# Fitting an antibody to an SH3 domain-binding glutamic acid-rich-like protein

How can one binder cover oily side chains, complement positive charges and satisfy exposed backbone, all within a small patch? This site on an SH3 domain-binding glutamic acid-rich-like protein poses that problem: phenylalanine and leucines lie among arginines, lysines and polar loops.

Target sequence: MMLVYFHLRSREHFSLIKKKQQDVVRFLEANKIEFEEVDITMSEEQRQWMYKNIPPEKKPAQGNPLPPQIFNGDRYCGDYDSFFEAKESNTVYSFLGLKPRLASKVGKS

Starting antibody Fv: VH: QVQLVQSGAEVKKPGASVKVSCKAFGYTFTEYIMHWVRQAPGQGLEWVGWIDDDGFYERYAQKFQGRVTMTRDTSISTAYMELSRLRSDDTAVYYCARGNSDLDDTFDSWGQGTMVTVSS VL: DIQMTQSPSSVSASVGDRVTIACQASQYIGDYLNWYQQRPGKAPQLLIYAASNLASGVPSRFSGSGSGTDFTLTINSLQPEDFATYYCQQPDVNSFTFGGGTKLEIK

In silico complex, binder last:
Amino acid sequence: MMLVYFHLRSREHFSLIKKKQQDVVRFLEANKIEFEEVDITMSEEQRQWMYKNIPPEKKPAQGNPLPPQIFNGDRYCGDYDSFFEAKESNTVYSFLGLKPRLASKVGKS
Amino acid sequence: QVQLVQSGAEVKKPGASVKVSCKAFGYTFTEYIMHWVRQAPGQGLEWVGWIDDDGFYERYAQKFQGRVTMTRDTSISTAYMELSRLRSDDTAVYYCARGNSDLDDTFDSWGQGTMVTVSS
Amino acid sequence: DIQMTQSPSSVSASVGDRVTIACQASQYIGDYLNWYQQRPGKAPQLLIYAASNLASGVPSRFSGSGSGTDFTLTINSLQPEDFATYYCQQPDVNSFTFGGGTKLEIK
Repeated sequence: MMLVYFHLRSREHFSLIKKKQQDVVRFLEANKIEFEEVDITMSEEQRQWMYKNIPPEKKPAQGNPLPPQIFNGDRYCGDYDSFFEAKESNTVYSFLGLKPRLASKVGKS
Repeated sequence: QVQLVQSGAEVKKPGASVKVSCKAFGYTFTEYIMHWVRQAPGQGLEWVGWIDDDGFYERYAQKFQGRVTMTRDTSISTAYMELSRLRSDDTAVYYCARGNSDLDDTFDSWGQGTMVTVSS
Repeated sequence: DIQMTQSPSSVSASVGDRVTIACQASQYIGDYLNWYQQRPGKAPQLLIYAASNLASGVPSRFSGSGSGTDFTLTINSLQPEDFATYYCQQPDVNSFTFGGGTKLEIK
């Protein structure tokens, strides 16, 4: 059983980023995926770990990576845009490094 | 009641730097993002960038990357924008503006503007 | 970056007229669009947020409409203080793009 880690900011000062964080949380809850939220403004250690573990080619050209940032253990899954693309292509479980749920194959009714 | 008071006008030569200040009043400075917007004479508004409430994050418009630095000093409720390697087309009024996420990331309060003139 | 296109670039009108200003986004932005008013020699002021909500203290003669990519600011019964430049803006954290502005002049 794997935990998905969010690196987020609990006090978010952008309406759109707040909505993106909520969208990820709602998806994980609706699919009963275990996850843990990490507030990077409350832990310098966790903030440093996040920066170290985002692949260099995935980091923004300037500034720090914006929340949400999604990991499975030590593996970087992606940011919101990557998550959204995975939702649009029905590849979210692969994106998160999880086995697909057979119940979603039945078209859950 | 919210008020943003900017530093006075500046005259600079090409190649110099300018640092504009924006002192905040009437709200909790550390709970809001500060934006900077410029307006060349007779032209429209152009977003320069923002700095986060506690300085963890910042973003600059691509055309300013490498030339602009935004900072803040929370002990005196003041934000700063520094623009380096000035050119004549940097001549503009520079505004600070408070971002408000409760009003869909609007700039709900603006400073009076600081005229920066770059002349040879 | 999302490009914002305003039209017209200027308009002449008389007090009491009805004026409509258009703003178009280069991609879908839902209702995430703000309008600002800038009177001559003054800083801009927030007018409308989320496409259609009036900011505090804004007269009801102002209204905003639209969603998706096409937005409209309407001023009913134009008053002398309404002669200003109007800007739409989309608030994306990486670009906060303004439209080119619409200057409203007295005829």

All structures and binding outcomes here come from computation, not measurement. HC and LC mark the binder's heavy and light chains, each numbered sequentially, and residues without a chain label belong to the target. Each variant is compared with the working design, the best one so far.

## 1. What does HC D105→F do in CDR-H3?

It is predicted to weaken binding greatly. The aspartate lies against F14 and S15 and hydrogen-bonds to the S15 backbone. Phenylalanine cannot make that bond, a plausible cause, although the variant has no reliable modelled pose. Aspartate stays.

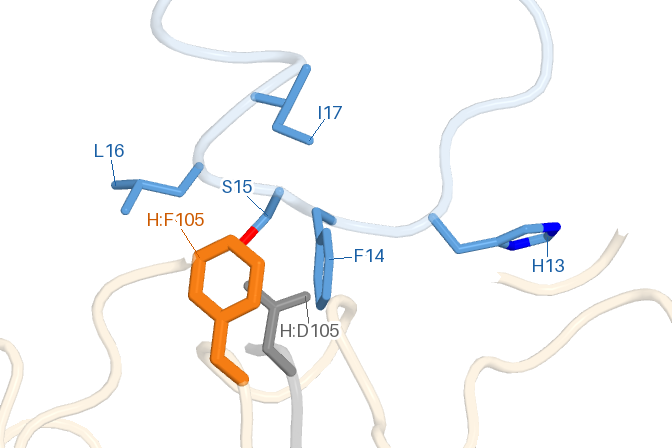
HC D105→F near F14, S15 and L16, with the old side chain gray, the new one orange and target residues blue. In every panel, a dashed line is a polar contact in that particular model; a bond that most other predictions lack is treated as absent in the text.

## 2. How does HC R59→V fare in CDR-H2?

The result is a predicted loss, so arginine remains. It hydrogen-bonds to the backbone of Q62 and N64 and touches L66. Valine's placement is uncertain, but its side chain lacks both the reach and the donors for those bonds.

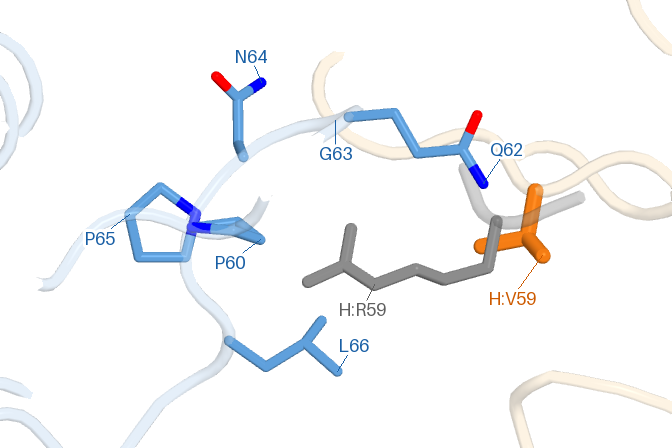
HC R59→V beside Q62, N64 and L66.

## 3. What follows from HC Y57→N?

This CDR-H2 substitution is predicted to strengthen binding and enters the working design. Tyrosine rests against N64 and L66. Asparagine gives up L66 but adds a hydrogen bond to the N64 backbone, which may be worth more than the ring's packing. Elsewhere, LC Y32 gains a hydrogen bond to K19.

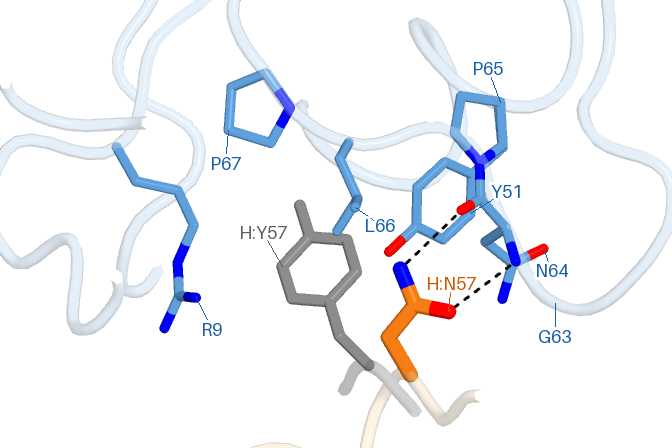
HC Y57→N with N64, P65 and L66.

## 4. Does the extra methyl of HC S101→T matter?

It is expected to hurt, and is not kept. In CDR-H3, serine contacts H13, F14 and S15, while threonine loses S15. HC E31 and HC D53 also lose hydrogen bonds to H13. Despite new contacts elsewhere, the branch seems to disturb the fit around that histidine.

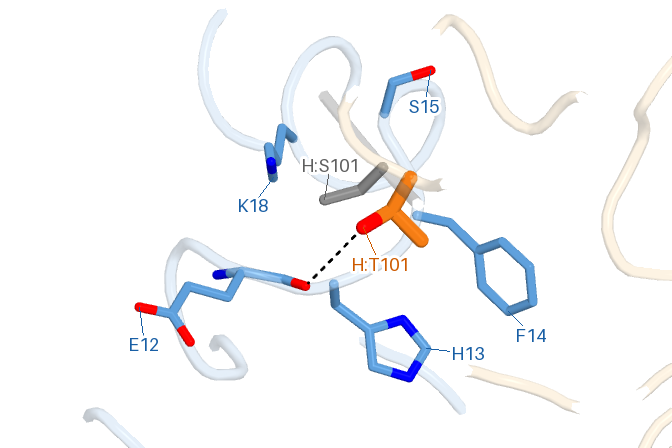
HC S101→T beside H13, F14 and S15.

## 5. What happens with HC I33→W in CDR-H1?

A large predicted loss leaves isoleucine in place, nestled against H13 and F14. Tryptophan may be too bulky for that space, though there is no dependable structure to confirm it.

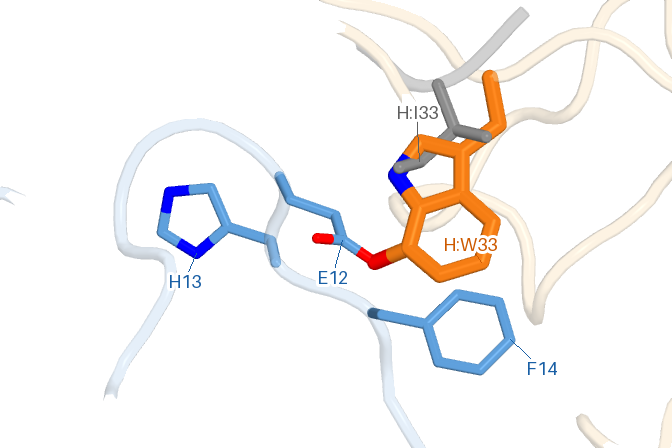
HC I33→W next to H13 and F14.

## 6. How does HC D105→E compare?

It is expected to reduce affinity sharply, and the variant cannot be placed with confidence. Since glutamate preserves the charge, aspartate probably owes its advantage to a length that suits both F14 packing and the S15 backbone bond. The working design is unchanged.

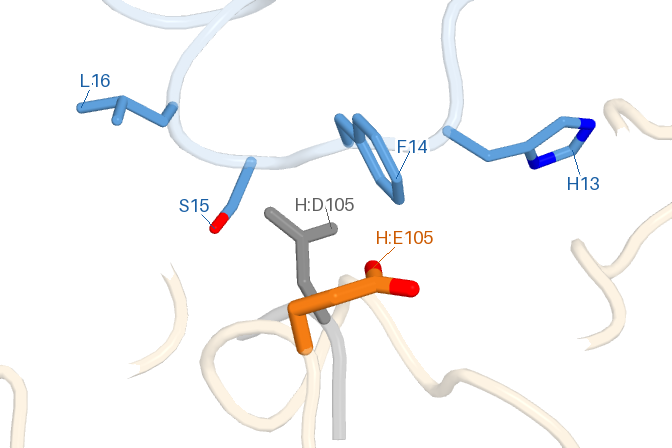
HC D105→E near F14, S15 and L16.

## 7. What does HC N57→Q change?

The longer amide is predicted to destabilize the complex, so asparagine stays. Glutamine touches N64 and L66 and hydrogen-bonds to Y51, but drops the bond to the N64 backbone. Tyrosine lacks that bond too, suggesting that it is what sets asparagine apart.

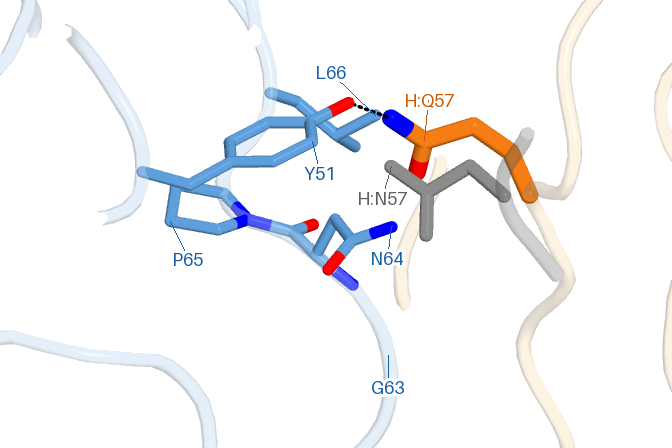
HC N57→Q among Y51, N64 and L66.

## 8. What comes of HC G55→S in CDR-H2?

It brings a predicted gain and is carried forward. Glycine makes no lasting contact, whereas serine meets R9 and bonds to Y51 through its own backbone.

The neighbors rearrange as well. HC D52 gains a hydrogen bond to H13, and HC D54 touches H13 and forms a salt bridge with R11. HC E31 and HC D53 lose their H13 bonds, and HC D53 its bridge to R9. The benefit may therefore come from the whole loop resettling.

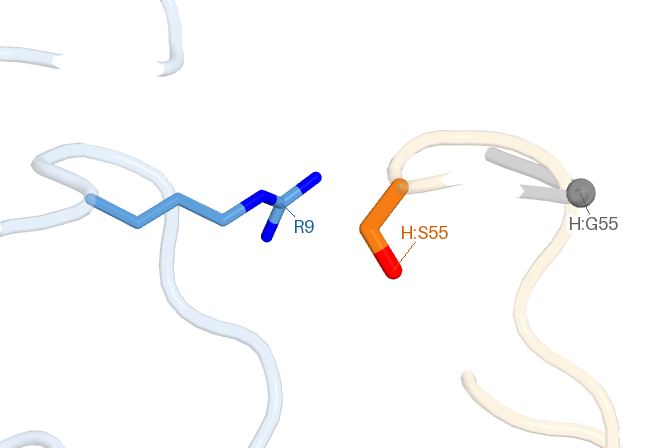
HC G55→S beside R9, with the old binder laid onto the new pose.

## 9. How does HC S101→T behave in this new setting?

Here it is predicted to weaken binding greatly. Serine now also hydrogen-bonds to K18. Threonine trades that bond and the S15 contact for a bond to the H13 backbone, while CDR-H2 loses polar links to H13, R9 and Y51. The branch again appears to unsettle other contacts, and serine is retained.

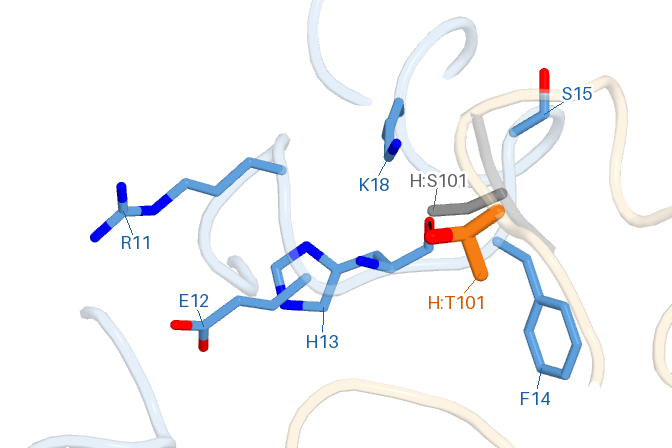
HC S101→T with H13, F14, S15 and K18.

## 10. What is the effect of HC W50→V?

It is expected to hurt badly and is discarded. This CDR-H2 tryptophan presses against F14. The variant's pose is unresolved, but a small valine would probably leave part of that hydrophobic ring uncovered.

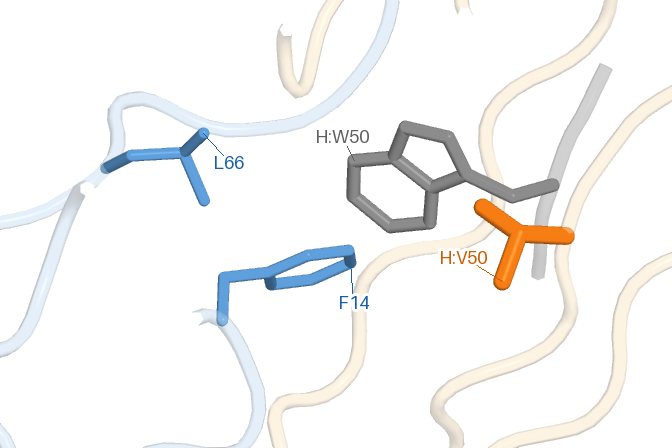
HC W50→V near F14 and L66.

## 11. Where does HC D52→S lead?

It leads to a predicted loss, so CDR-H2 keeps this aspartate and its hydrogen bond to H13. Serine only grazes the histidine, probably because it is too short to bond. HC D105 also loses a bond to the L16 backbone.

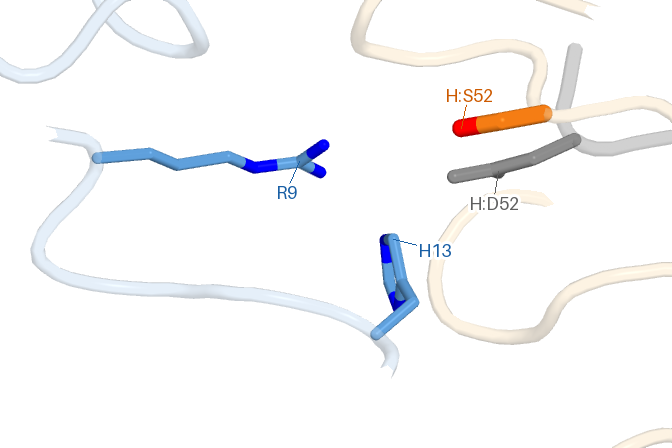
HC D52→S beside R9 and H13.

## 12. How does the site respond to HC S55→R?

Arginine is expected to reduce affinity and is not adopted. It exchanges serine's R9 and Y51 contacts for a salt bridge with E44, plus packing and a backbone hydrogen bond with R47. Repulsion from the positive R47 may outweigh these, as may the loss of HC D54's contacts with R11 and H13.

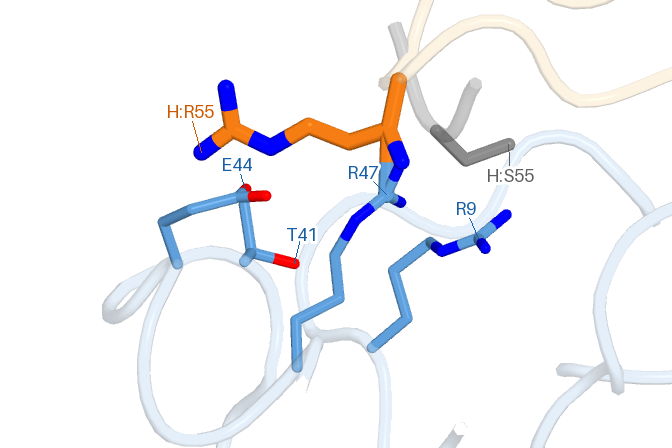
HC S55→R among R9, E44 and R47.

## 13. What about HC D54→F in CDR-H2?

This substitution is predicted to destabilize the complex. Phenylalanine lies against R11, H13 and T41, but the salt bridges to R9 and R11 disappear, along with the bond from HC S55 to Y51. An acid seems better suited to this basic patch, and aspartate stays.

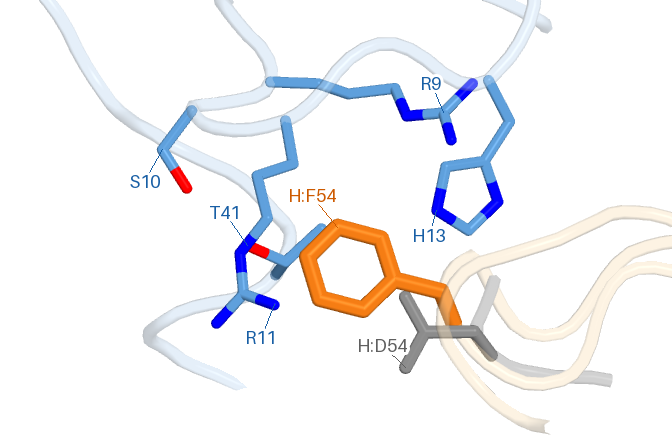
HC D54→F with R9, R11, H13 and T41.

## 14. What does HC S55→L bring?

The predicted loss is large, and serine remains. Leucine leaves R9 for T41 and R47, and its backbone bonds to Y51 and N64. Although HC D53 picks up R11, HC D54 loses both salt bridges and its H13 contact. As with arginine, bulk here appears to displace the neighboring acid.

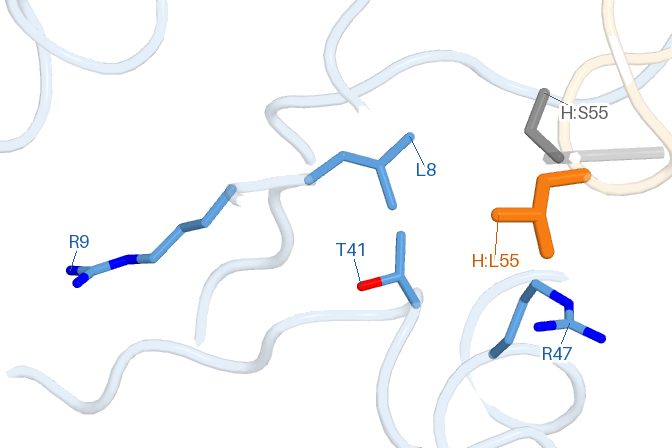
HC S55→L near R9, T41 and R47.

## 15. Are the rings interchangeable in HC W50→F?

No, phenylalanine is predicted to weaken binding severely, and it yields no trustworthy pose. Taken with valine, this suggests that the F14 contact needs the breadth or shape of tryptophan, which is kept.

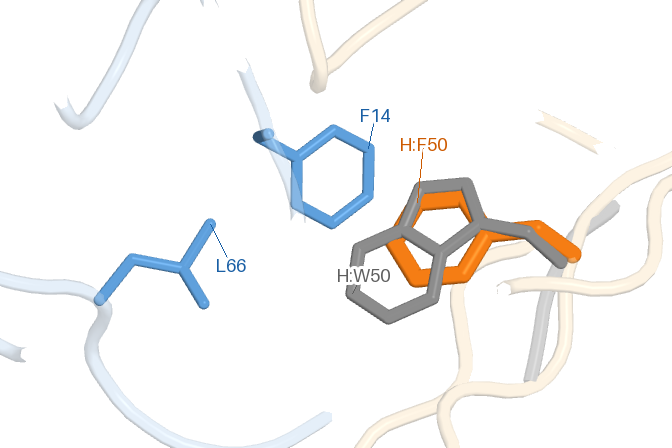
HC W50→F beside F14 and L66.

## 16. What does LC P91→L do in CDR-L3?

It is expected to enhance affinity and joins the working design. Proline has no persistent target contact, while leucine reaches L16, as does LC V93 now. Burying more of that oily side chain plausibly outweighs the lost bond between HC S55 and Y51.

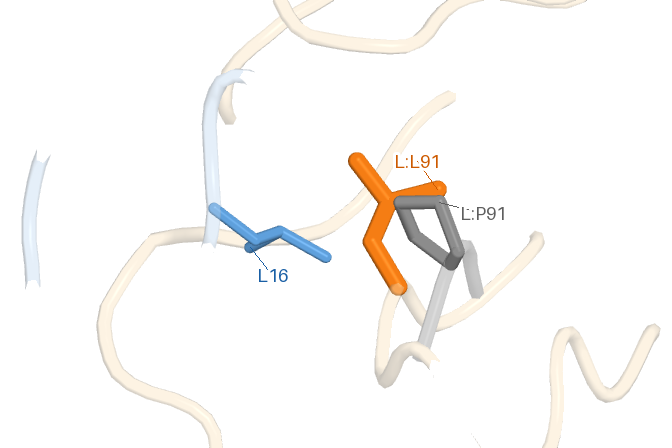
LC P91→L next to L16.

## 17. Does HC Y32→H make a difference in CDR-H1?

Yes, it is predicted to stabilize the complex, and it is kept. Both side chains only brush H13, so the contacts do not explain the result.

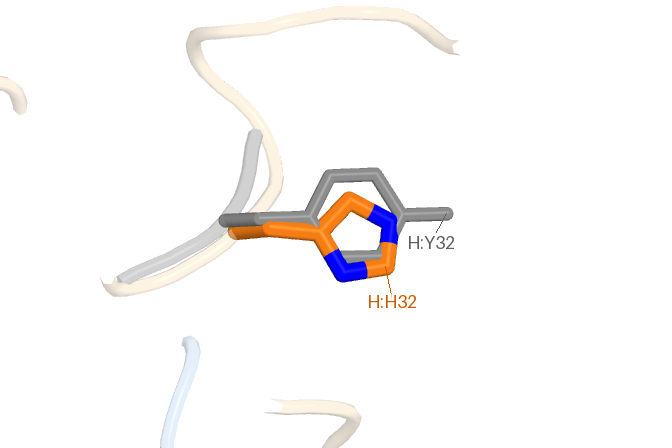
HC Y32→H, with no target residue close enough to be drawn.

## Which design comes out best?

It combines HC Y32→H/G55→S/Y57→N with LC P91→L. Its predicted gain over the start is large, and its interface is modelled with confidence.

Final sequences: VH: QVQLVQSGAEVKKPGASVKVSCKAFGYTFTEHIMHWVRQAPGQGLEWVGWIDDDSFNERYAQKFQGRVTMTRDTSISTAYMELSRLRSDDTAVYYCARGNSDLDDTFDSWGQGTMVTVSS VL: DIQMTQSPSSVSASVGDRVTIACQASQYIGDYLNWYQQRPGKAPQLLIYAASNLASGVPSRFSGSGSGTDFTLTINSLQPEDFATYYCQQLDVNSFTFGGGTKLEIK

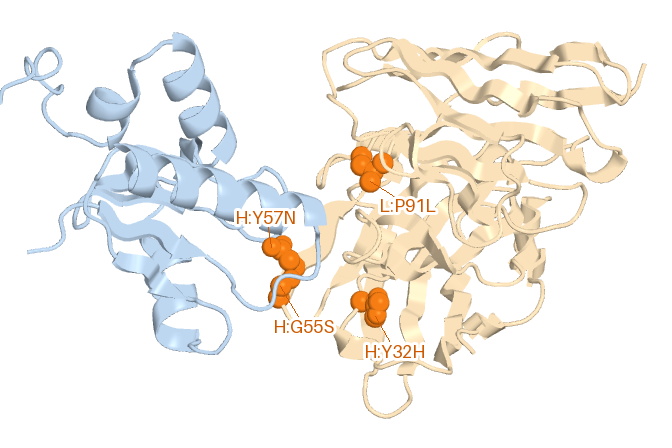
The whole final complex, with the target pale blue, the binder pale orange and side chains that differ from the start as orange spheres.

## What does this target want from a binder?

The predictions favor a closely fitted hydrophobic center. HC I33, HC W50, LC V93 and LC F96 surround F14, and the two light-chain residues also cover L16. Leucine is preferred to proline at LC 91, although its own L16 contact is not evident in the final model.

Around that center, they favor polar groups of the proper length: HC N57 and HC R59 for the backbone of the Q62–N64 loop, HC D105 for the backbone of S15 and L16, HC D52 for H13, and HC S101 for K18. Near R9 and R11, small HC S55 and acidic HC D54 fare best, though the latter's salt bridges do not persist in the final model.

They disfavor extra bulk at HC 33, large side chains at HC 55, branching at HC 101, a smaller side chain at HC 50, and hydrophobic replacements for the polar contacts. At HC 57 and HC 105, even one added methylene is expected to hurt.